Notes on nanobody mutants against a plasmid stabilization protein

The target is a plasmid stabilization protein from unclassified Devosia, and the sequence below may be only one domain of it.

Target sequence: MTKRAVLLAPRAEADLDRIALWIAEQGAPMTALEYVGRIRRFLASLDEFPERGRDYGAFRTGLRIVSFERRVVIAIVVRASRVEVQRVFSGGQDWRRAMRLHEDD

Starting nanobody, numbered sequentially along the chain rather than by an antibody scheme: QVQLQESGGGLVQAGGSLRLSCAASGSSISLYDMGWYRQAPGKLRELVAAILASGSLNYADSVKGRFTISRDNAKNTVYLQMNSLKAEDTAVYYCNAENPAIFNGPQYWGQGTQVTVSS

Folding the sequences together gives this model.
Amino acid sequence: MTKRAVLLAPRAEADLDRIALWIAEQGAPMTALEYVGRIRRFLASLDEFPERGRDYGAFRTGLRIVSFERRVVIAIVVRASRVEVQRVFSGGQDWRRAMRLHEDD
Amino acid sequence: QVQLQESGGGLVQAGGSLRLSCAASGSSISLYDMGWYRQAPGKLRELVAAILASGSLNYADSVKGRFTISRDNAKNTVYLQMNSLKAEDTAVYYCNAENPAIFNGPQYWGQGTQVTVSS
């Protein structure tokens, strides 16, 4: 497969900002910048490593749920021309409910 | 809004060839990233080939050199030429369209056409 551009949804950009702000408010603004920078570098690598994480294609074609350092859960949709980052969840969030990815009944 | 109708599937002997067509209506395919996906029994749908609105081509590694995607904008139709077919190519093939200008936009699908490759 040809490499794909990785694009972030406005909601995913806001998710990253919330993570950074929360860490900065804990008194560690440089740590917040460094951590979000690591997340962004990981996201950029998804153009070559789409097999990371779990394939949720049964719910939506191309949907994958990827874990970063067991702390951050990232929802992506792999398209023909690009990888679209939908959401970036922190470790305490119920990402399955937020993405409506739950068992029938 | 785009409506897609596949045709050209069938039973073919290994090593043989088959040409799929995807006729589109409702919008010009020149504005869309057009693609062929396939789904074998018990497997998830996978991208086989795409012809992007830009003109760029993408192929799955498993089909490179054997399959060719093309389009005819005047007929609003996308084609998949499948050569040197193998048993593992057996699947339902789906035509897909998506507007690259719309982030998280809708994907449009045809009903699918069965391709069966016999030994």
């Amino acid at each position: 497969m040809t490499k794909r551009a990785v694009l972030l949804a406005p909601r995913a950009e806001a998710d990253l900002d919330r993570i950074a702000l929360w860490i900065a408010e804990q008194g560690a603004p440089m740590t917040a910048l460094e951590y979000v920078g690591r997340i962004r570098r990981f996201l950029a690598s998804l153009d070559e490593f789409p097999e990371r994480g779990r394939d949720y294609g049964a719910f939506r074609t191309g949907l994958r749920i990827v874990s970063f350092e067991r702390r951050v859960v990232i929802a992506i949709v792999v398209r023909a021309s690009r990888v679209e980052v939908q959401r970036v969840f922190s470790g305490g969030q119920d990402w399955r409910r937020a993405m409506r990815l739950h068992e029938d009944d | 809004q785009v409506q897609l109708q596949e045709s050209g599937g069938g039973l073919v002997q290994a090593g043989g060839s088959l040409r799929l067509s995807c006729a589109a209506s409702g919008s010009s395919i020149s504005l869309y990233d057009m693609g062929w996906y396939r789904q074998a029994p018990g497997k998830l749908r996978e991208l086989v080939a795409a012809i992007l609105a830009s003109g760029s081509l993408n192929y799955a590694d498993s089909v490179k050199g054997r399959f060719t995607i093309s389009r005819d904008n005047a007929k609003n139709t996308v084609y998949l030429q499948m050569n040197s077919l193998k048993a593992e190519d057996t699947a339902v093939y789906y035509c897909n369209a998506e507007n690259p200008a719309i982030f998280n936009g809708p994907q449009y699908w045809g009903q699918g056409t069965q391709v069966t490759v016999s030994s």

Every structure and every effect described here was computed by a model, and none has been measured in an experiment.

The first mutant combined D33E, N58G and Y59R, and together they were predicted to make binding much weaker. In the starting design, Asp33 in CDR1 hydrogen-bonded to the target's Ser81, and the side chain of Asn58 in CDR2 hydrogen-bonded to the backbone of the target's Ala80. Tyr59, also in CDR2, only grazed the target's Met1. The model could not place the mutant reliably, so its new contacts can't be read. Glycine has no side chain to replace Asn58's bond, which may have contributed, but the three mutations were not separated. The starting design remained the baseline.

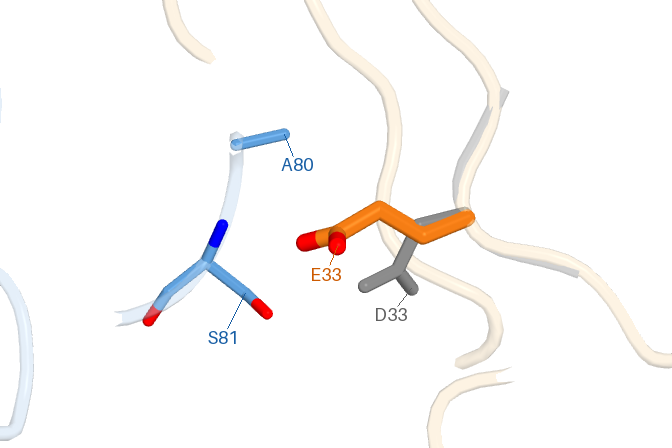
Modelled close-up of D33E laid onto the earlier pose, with the old side chain in gray, the new one in orange and the target's Ala80 and Ser81 in blue. Each close-up shows one of several predicted models, with close polar atoms joined by dashes; some don't hold up in repeat predictions, and the text doesn't count them.

Next came E98M in CDR3. One would expect this variant, compared with the baseline, to bind the target much more weakly. Glu98 lay against the target's Arg79, formed a salt bridge with it and hydrogen-bonded to the backbone of Ala80. Methionine is uncharged, so it can't form that salt bridge, and this probably explains much of the predicted loss. The mutant's own pose was too uncertain to show what replaced it. The mutation was dropped.

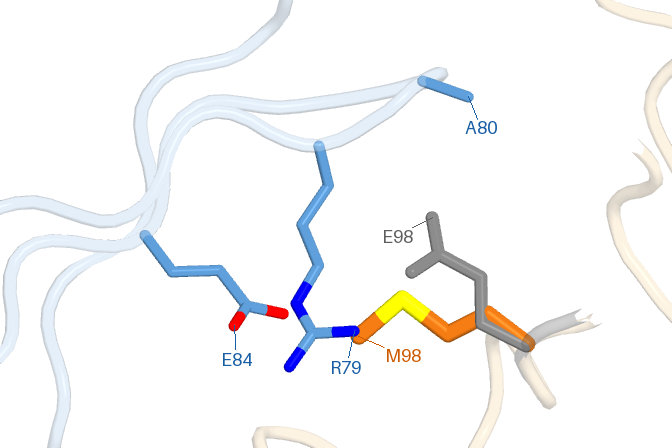
Modelled close-up of E98M laid onto the earlier pose, with the target's Arg79, Ala80 and Glu84.

For the F103Y variant, also in CDR3, we'd expect binding to be much weaker than the baseline's. Phe103 nestled against the target's Leu7, Leu8, Ala9 and Glu84. Tyrosine keeps the aromatic ring but adds a polar hydroxyl, which may suit the greasy part of that surface poorly. The model gave no dependable pose for the mutant, so this stays an inference. Phe103 was kept.

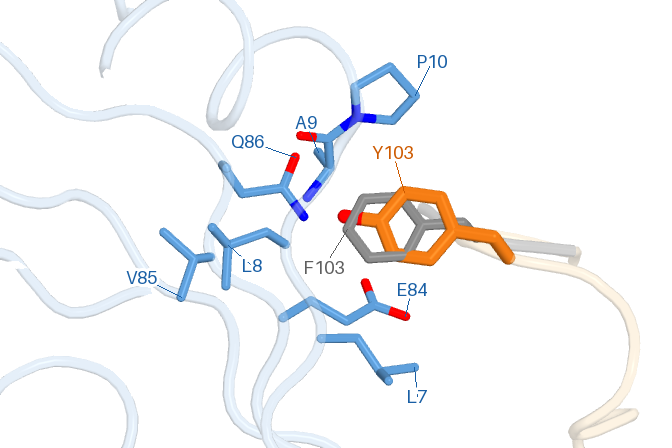
Modelled close-up of F103Y, with the target's Leu7, Leu8, Ala9, Pro10, Glu84, Val85 and Gln86.

Swap in Y59V, N99K and G105S together and the modelled binder ended up binding about as well as the baseline. Val59 made no lasting contact. In CDR3, Lys99 gained a backbone hydrogen bond to the target's Arg82, and Ser105 kept Gly105's backbone bond to Arg79 while adding hydrogen bonds to Arg79 and Arg82. Asp33 also gained a salt bridge with Arg82, and Phe103 reached Val85 and Gln86, but Pro100 lost its backbone bond to Arg82. Gains and losses may have roughly cancelled out. None of the three was carried forward.

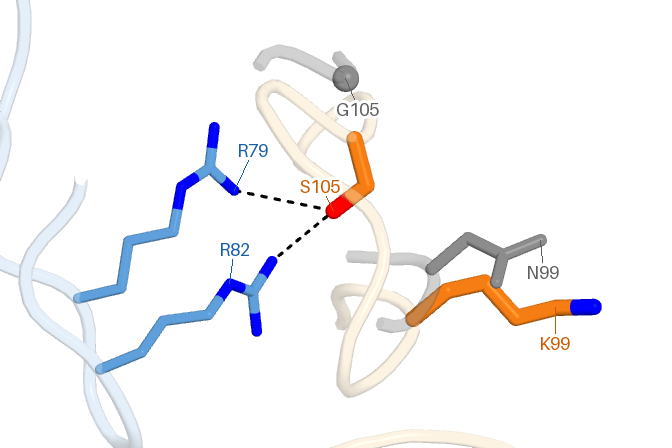
Modelled close-up of G105S and N99K, with the target's Arg79 and Arg82.

The mutant carrying D33N, A50I and I102V was predicted to make binding much weaker. Asp33 had its hydrogen bond to the target's Ser81, Ala50 in CDR2 brushed Ala80, and Ile102 in CDR3 used its backbone to bond with Arg82. No trustworthy pose came out for the mutant. D33N removed a negative charge near an arginine, a plausible part of the problem, but the other two mutations can't be ruled out. The baseline was unchanged.

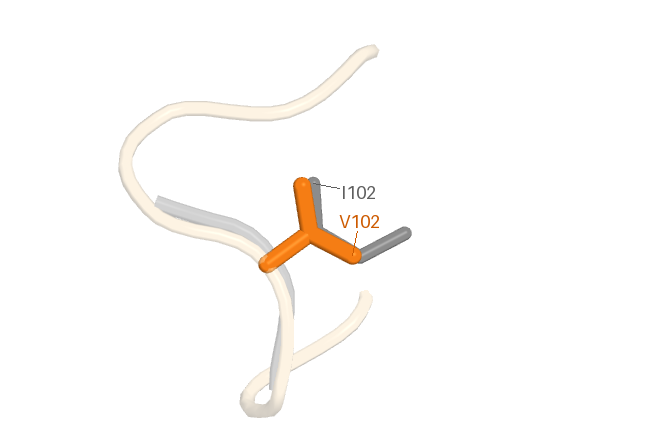
Modelled close-up of I102V laid onto the earlier pose, where no target residue is close enough to be drawn.

Then position 98 again, this time with E98D. One would expect this variant, compared with the baseline, to bind the target more tightly. Asp98 still lay against Arg79 and formed salt bridges with both Arg79 and Arg82, while Asp33 also gained a salt bridge with Arg82. The costs were Glu98's bond to the Ala80 backbone and the backbone bonds from Pro100 and Ile102 to Arg82. Keeping the negative charge on a shorter side chain seems to have suited this pair of arginines. E98D was carried forward as part of the new baseline.

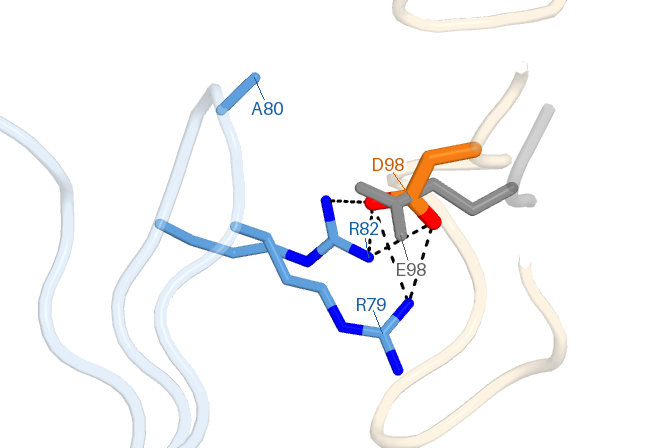
Modelled close-up of E98D, with the target's Arg79, Ala80 and Arg82.

For the N99G variant, we'd expect binding to be much weaker than the baseline's. Asn99 sits next to Asp98 in CDR3 and had only a marginal contact with the target's Arg82, so the lost contact doesn't account for so large a drop. Glycine is more flexible than asparagine and may have loosened the loop, but the mutant had no reliable pose to check that against. Asn99 stayed.

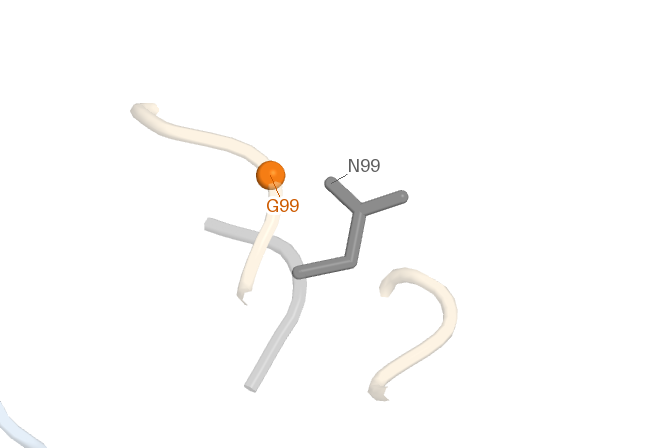
Modelled close-up of N99G, where no target residue is close enough to be drawn.

Swap in P100F and the binder ended up, by prediction, a weaker binder. Pro100, in the same loop, lightly touched the target's Ser81 and Arg82, and Phe100 touched the same two residues just as lightly. The contacts therefore don't explain the result. Proline was retained.

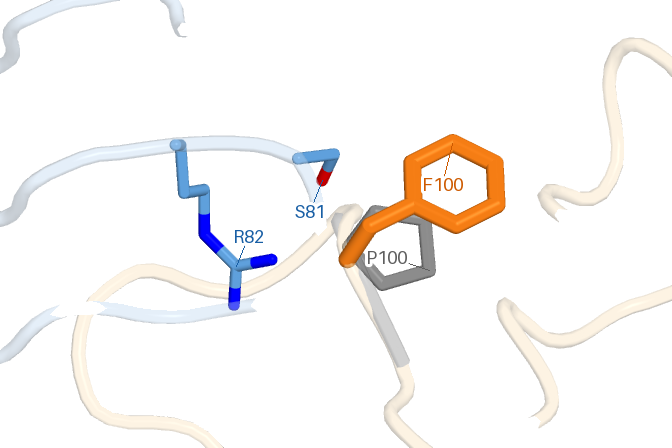
Modelled close-up of P100F, with the target's Ser81 and Arg82.

P100F came back alongside F103R and G105N, and the trio was predicted to make binding much weaker. Phe103 was still against Leu7, Leu8, Ala9 and Glu84, and Gly105 still gave a backbone hydrogen bond to Arg79. F103R put a charged side chain where a greasy ring had been, a likely mismatch with the two leucines. P100F alone had already looked harmful, and the shares of the other two can't be divided, as the pose was unresolved. The baseline stood.

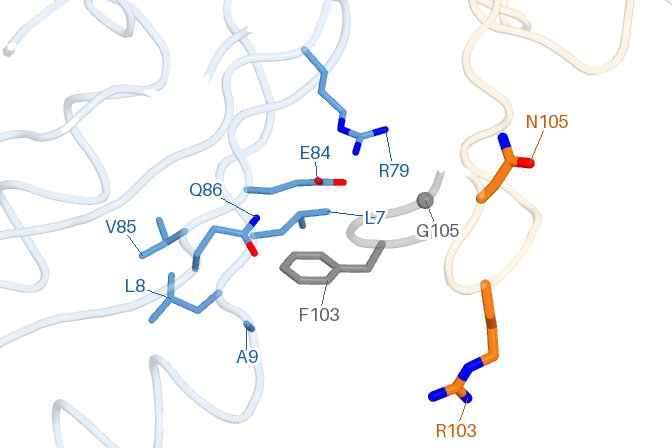
Modelled close-up of F103R and G105N laid onto the earlier pose, with the target's Leu7, Leu8, Ala9, Arg79, Glu84, Val85 and Gln86.

The next mutant joined D33Y in CDR1 to L57V and N58I in CDR2. One would expect it, compared with the baseline, to bind the target much more weakly. Asp33 now had both its hydrogen bond to Ser81 and its salt bridge with Arg82. Asn58 rested on the target's Thr2 and bonded to the Ala80 backbone, while Leu57 only skimmed Thr2. Neither tyrosine's neutral side chain nor isoleucine's greasy one could replace those polar links, a probable cause, though the mutations were never split up and the pose was unclear. All three were discarded.

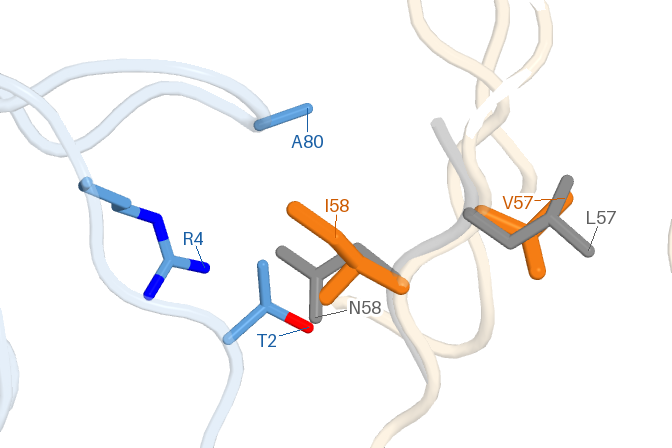
Modelled close-up of N58I and L57V laid onto the earlier pose, with the target's Thr2, Arg4 and Ala80.

For the N104F variant, we'd expect binding to be weaker than the baseline's. Asn104 in CDR3 hydrogen-bonded to the target's Arg60, and its backbone bonded to Glu84. Phenylalanine's side chain can't hydrogen-bond to Arg60, which fits the predicted loss, although the model was unsure where the mutant sat. Asparagine was kept.

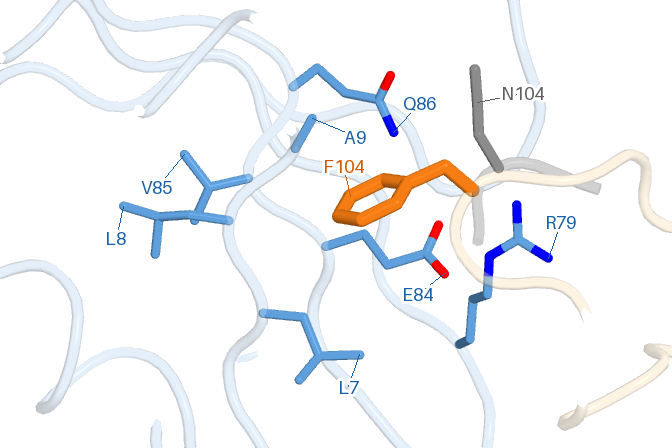
Modelled close-up of N104F, with the target's Leu7, Leu8, Ala9, Arg79, Glu84, Val85 and Gln86.

Swap in F103H and the binder ended up, by prediction, a much weaker binder. This was another ring at position 103, but histidine's is smaller and more polar than phenylalanine's. That probably made it a poorer partner for Leu7, Leu8 and Ala9, in line with F103Y. Again there was no pose firm enough to show the new contacts, and Phe103 stayed.

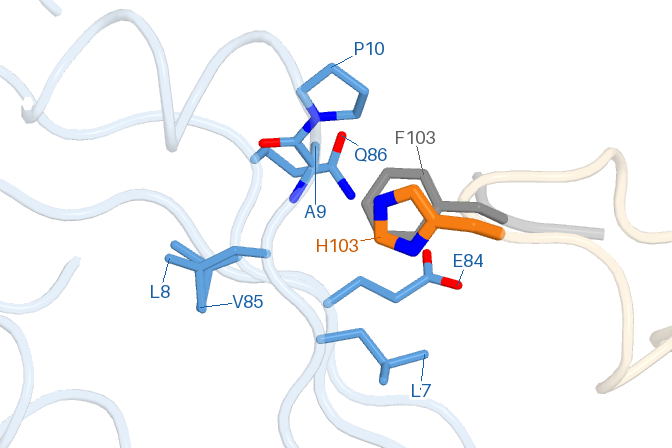
Modelled close-up of F103H, with the target's Leu7, Leu8, Ala9, Pro10, Glu84, Val85 and Gln86.

G105R, on its own, was predicted to make binding much weaker. Gly105 contributed a backbone hydrogen bond to the target's Arg79. Arginine is bulky and positively charged, so it likely crowded and repelled that arginine, whereas the small, neutral serine had been tolerated here within a combination. The mutant's placement was not dependable. Glycine remained.

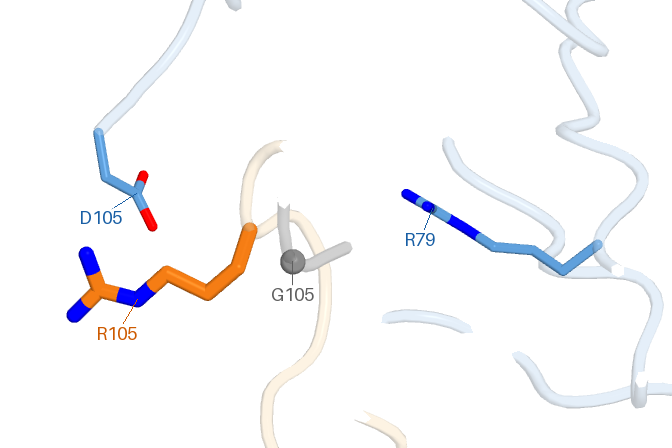
Modelled close-up of G105R, with the target's Arg79 and Asp105.

The following mutant put G105R together with F103Y and Y59P. One would expect it, compared with the baseline, to bind the target much more weakly. F103Y and G105R had each looked very damaging alone, which is enough to account for this result. Tyr59 had only a faint contact with the target's Met1, and what Y59P added can't be told from an unresolved pose. Nothing was carried forward.

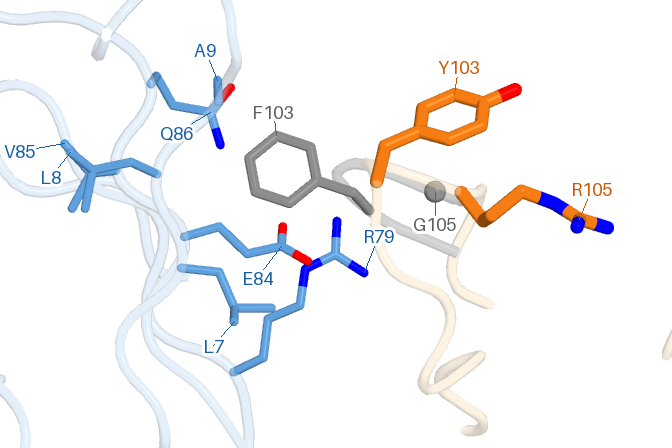
Modelled close-up of F103Y and G105R laid onto the earlier pose, with the target's Leu7, Leu8, Ala9, Arg79, Glu84, Val85 and Gln86.

For the Q107H variant, near the end of CDR3, we'd expect binding to be stronger than the baseline's. Gln107 had rested on the target's Arg79, and His107 rested on Thr61 instead. Asn99 also gained a backbone hydrogen bond to Arg82. Leaving an already crowded arginine for a fresh neighbor may have helped, though the contact changes are modest. Q107H joined E98D in the baseline.

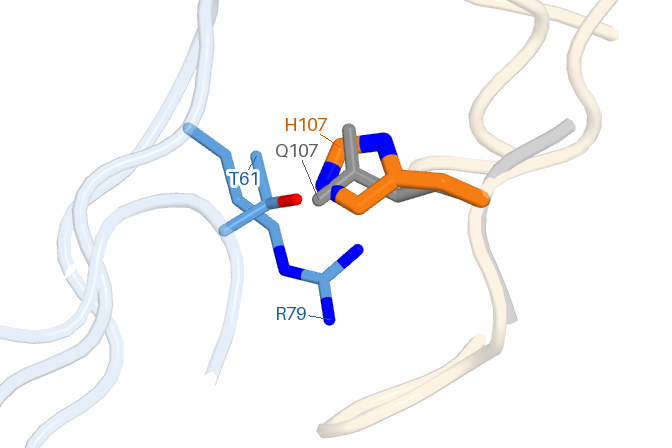
Modelled close-up of Q107H, with the target's Thr61 and Arg79.

Swap in L31I and the binder ended up, by prediction, binding just like the baseline. Residue 31 is in CDR1 and had no lasting contact with the target as either leucine or isoleucine. The two are also equal in size and similarly greasy, so little change is unsurprising. The mutation was not adopted.

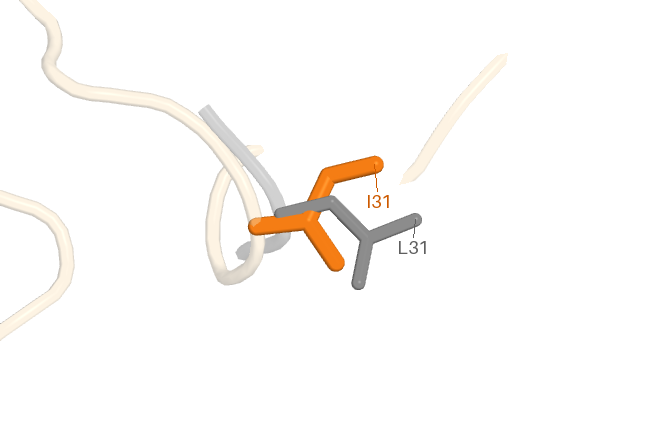
Modelled close-up of L31I, where no target residue is close enough to be drawn.

S56D and Y59F in CDR2, with A101S in CDR3, were together predicted to make binding stronger. Asp56 gained a slight touch on the target's Thr2, while positions 59 and 101 had no steady contact before or after. The contacts explain little of the gain, and no single mutation can be credited. All three entered the baseline, beside E98D and Q107H.

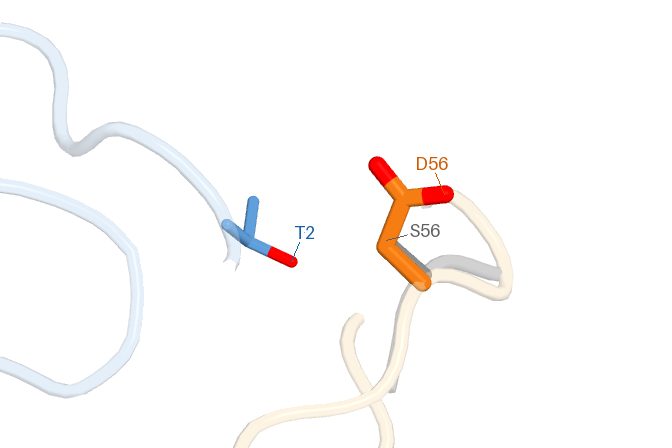
Modelled close-up of S56D, with the target's Thr2.

Next was F103N. One would expect this variant, compared with the baseline, to bind the target more weakly. Asn103 lost the contacts with Leu7, Leu8 and Ala9 and kept only a faint one with Glu84, and neighboring Asn104 lost its hydrogen bond to Gln86. A small polar side chain probably can't fill in for a large greasy ring here. Phe103 was kept once more.

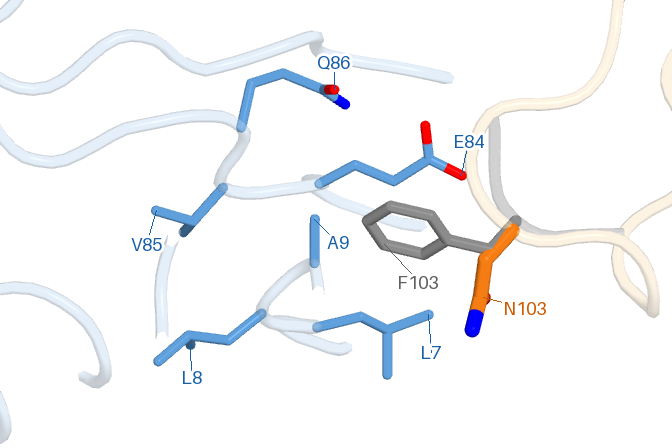
Modelled close-up of F103N, with the target's Leu7, Leu8, Ala9, Glu84, Val85 and Gln86.

For the variant with N99Y, I102A and H107P, we'd expect binding to be much weaker than the baseline's. Asn99 had its backbone bond to Arg82, Ile102 lightly touched Arg82 and Glu84, and His107 rested on Thr61. H107P removed the histidine side chain that made that last contact, a possible factor, but the pose was uncertain and the three mutations can't be told apart. The baseline was left as it was.

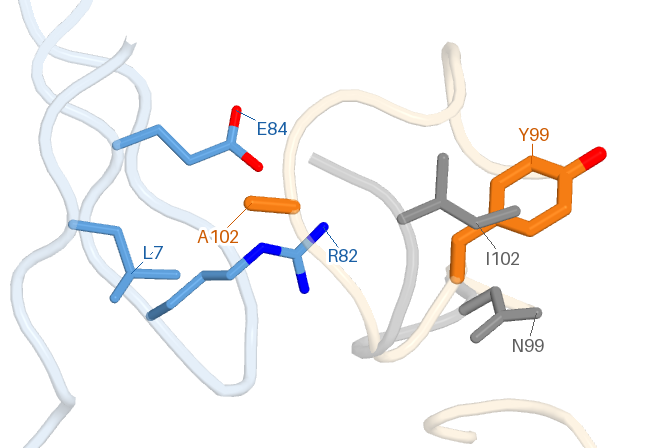
Modelled close-up of I102A and N99Y, with the target's Leu7, Arg82 and Glu84.

The best design overall was therefore the starting nanobody plus E98D, Q107H, S56D, Y59F and A101S. It was predicted to bind far more strongly than the start, with moderate confidence in its modelled interface.

Final sequence: QVQLQESGGGLVQAGGSLRLSCAASGSSISLYDMGWYRQAPGKLRELVAAILASGDLNFADSVKGRFTISRDNAKNTVYLQMNSLKAEDTAVYYCNADNPSIFNGPHYWGQGTQVTVSS

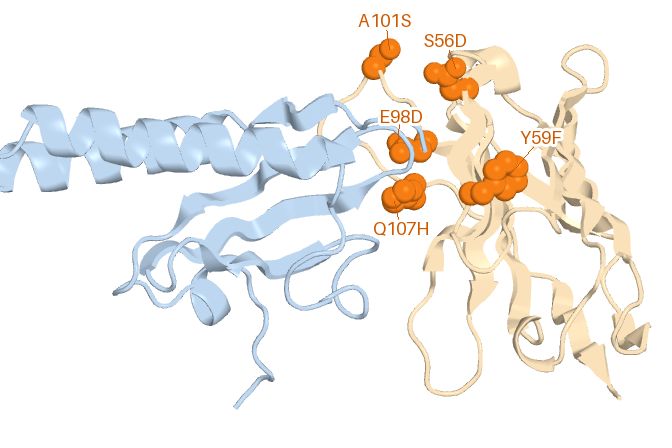
The whole modelled complex, with the target in pale blue, the binder in pale orange and the side chains that differ from the start as orange spheres.

As for what this target wants, the predictions favor a negative charge at 98, facing the target's Arg79 and Arg82. Aspartate looked better than glutamate, and uncharged methionine much worse. They also favor phenylalanine at 103, against Leu7, Leu8 and Ala9: tyrosine, histidine and asparagine all looked worse alone, so polar replacements are best avoided there. Position 104 favors asparagine over phenylalanine, and 105 favors something small, since arginine looked very poor.

Other positions are less settled. Asp33 and Asn58 make polar contacts with Ser81, Arg82 and the Ala80 backbone, and every mutant that changed them looked much weaker, but always with other mutations present. Keeping both is the cautious choice. Pro100 and Asn99 are worth keeping too, though their contacts don't show why. Histidine at 107 looked better than glutamine. Positions 31 and 59 seem more forgiving, judging by L31I alone and by Y59V and Y59F within combinations. Leu44, Leu52 and Trp109 also touch the target in the model, but they were never varied, so their importance remains open.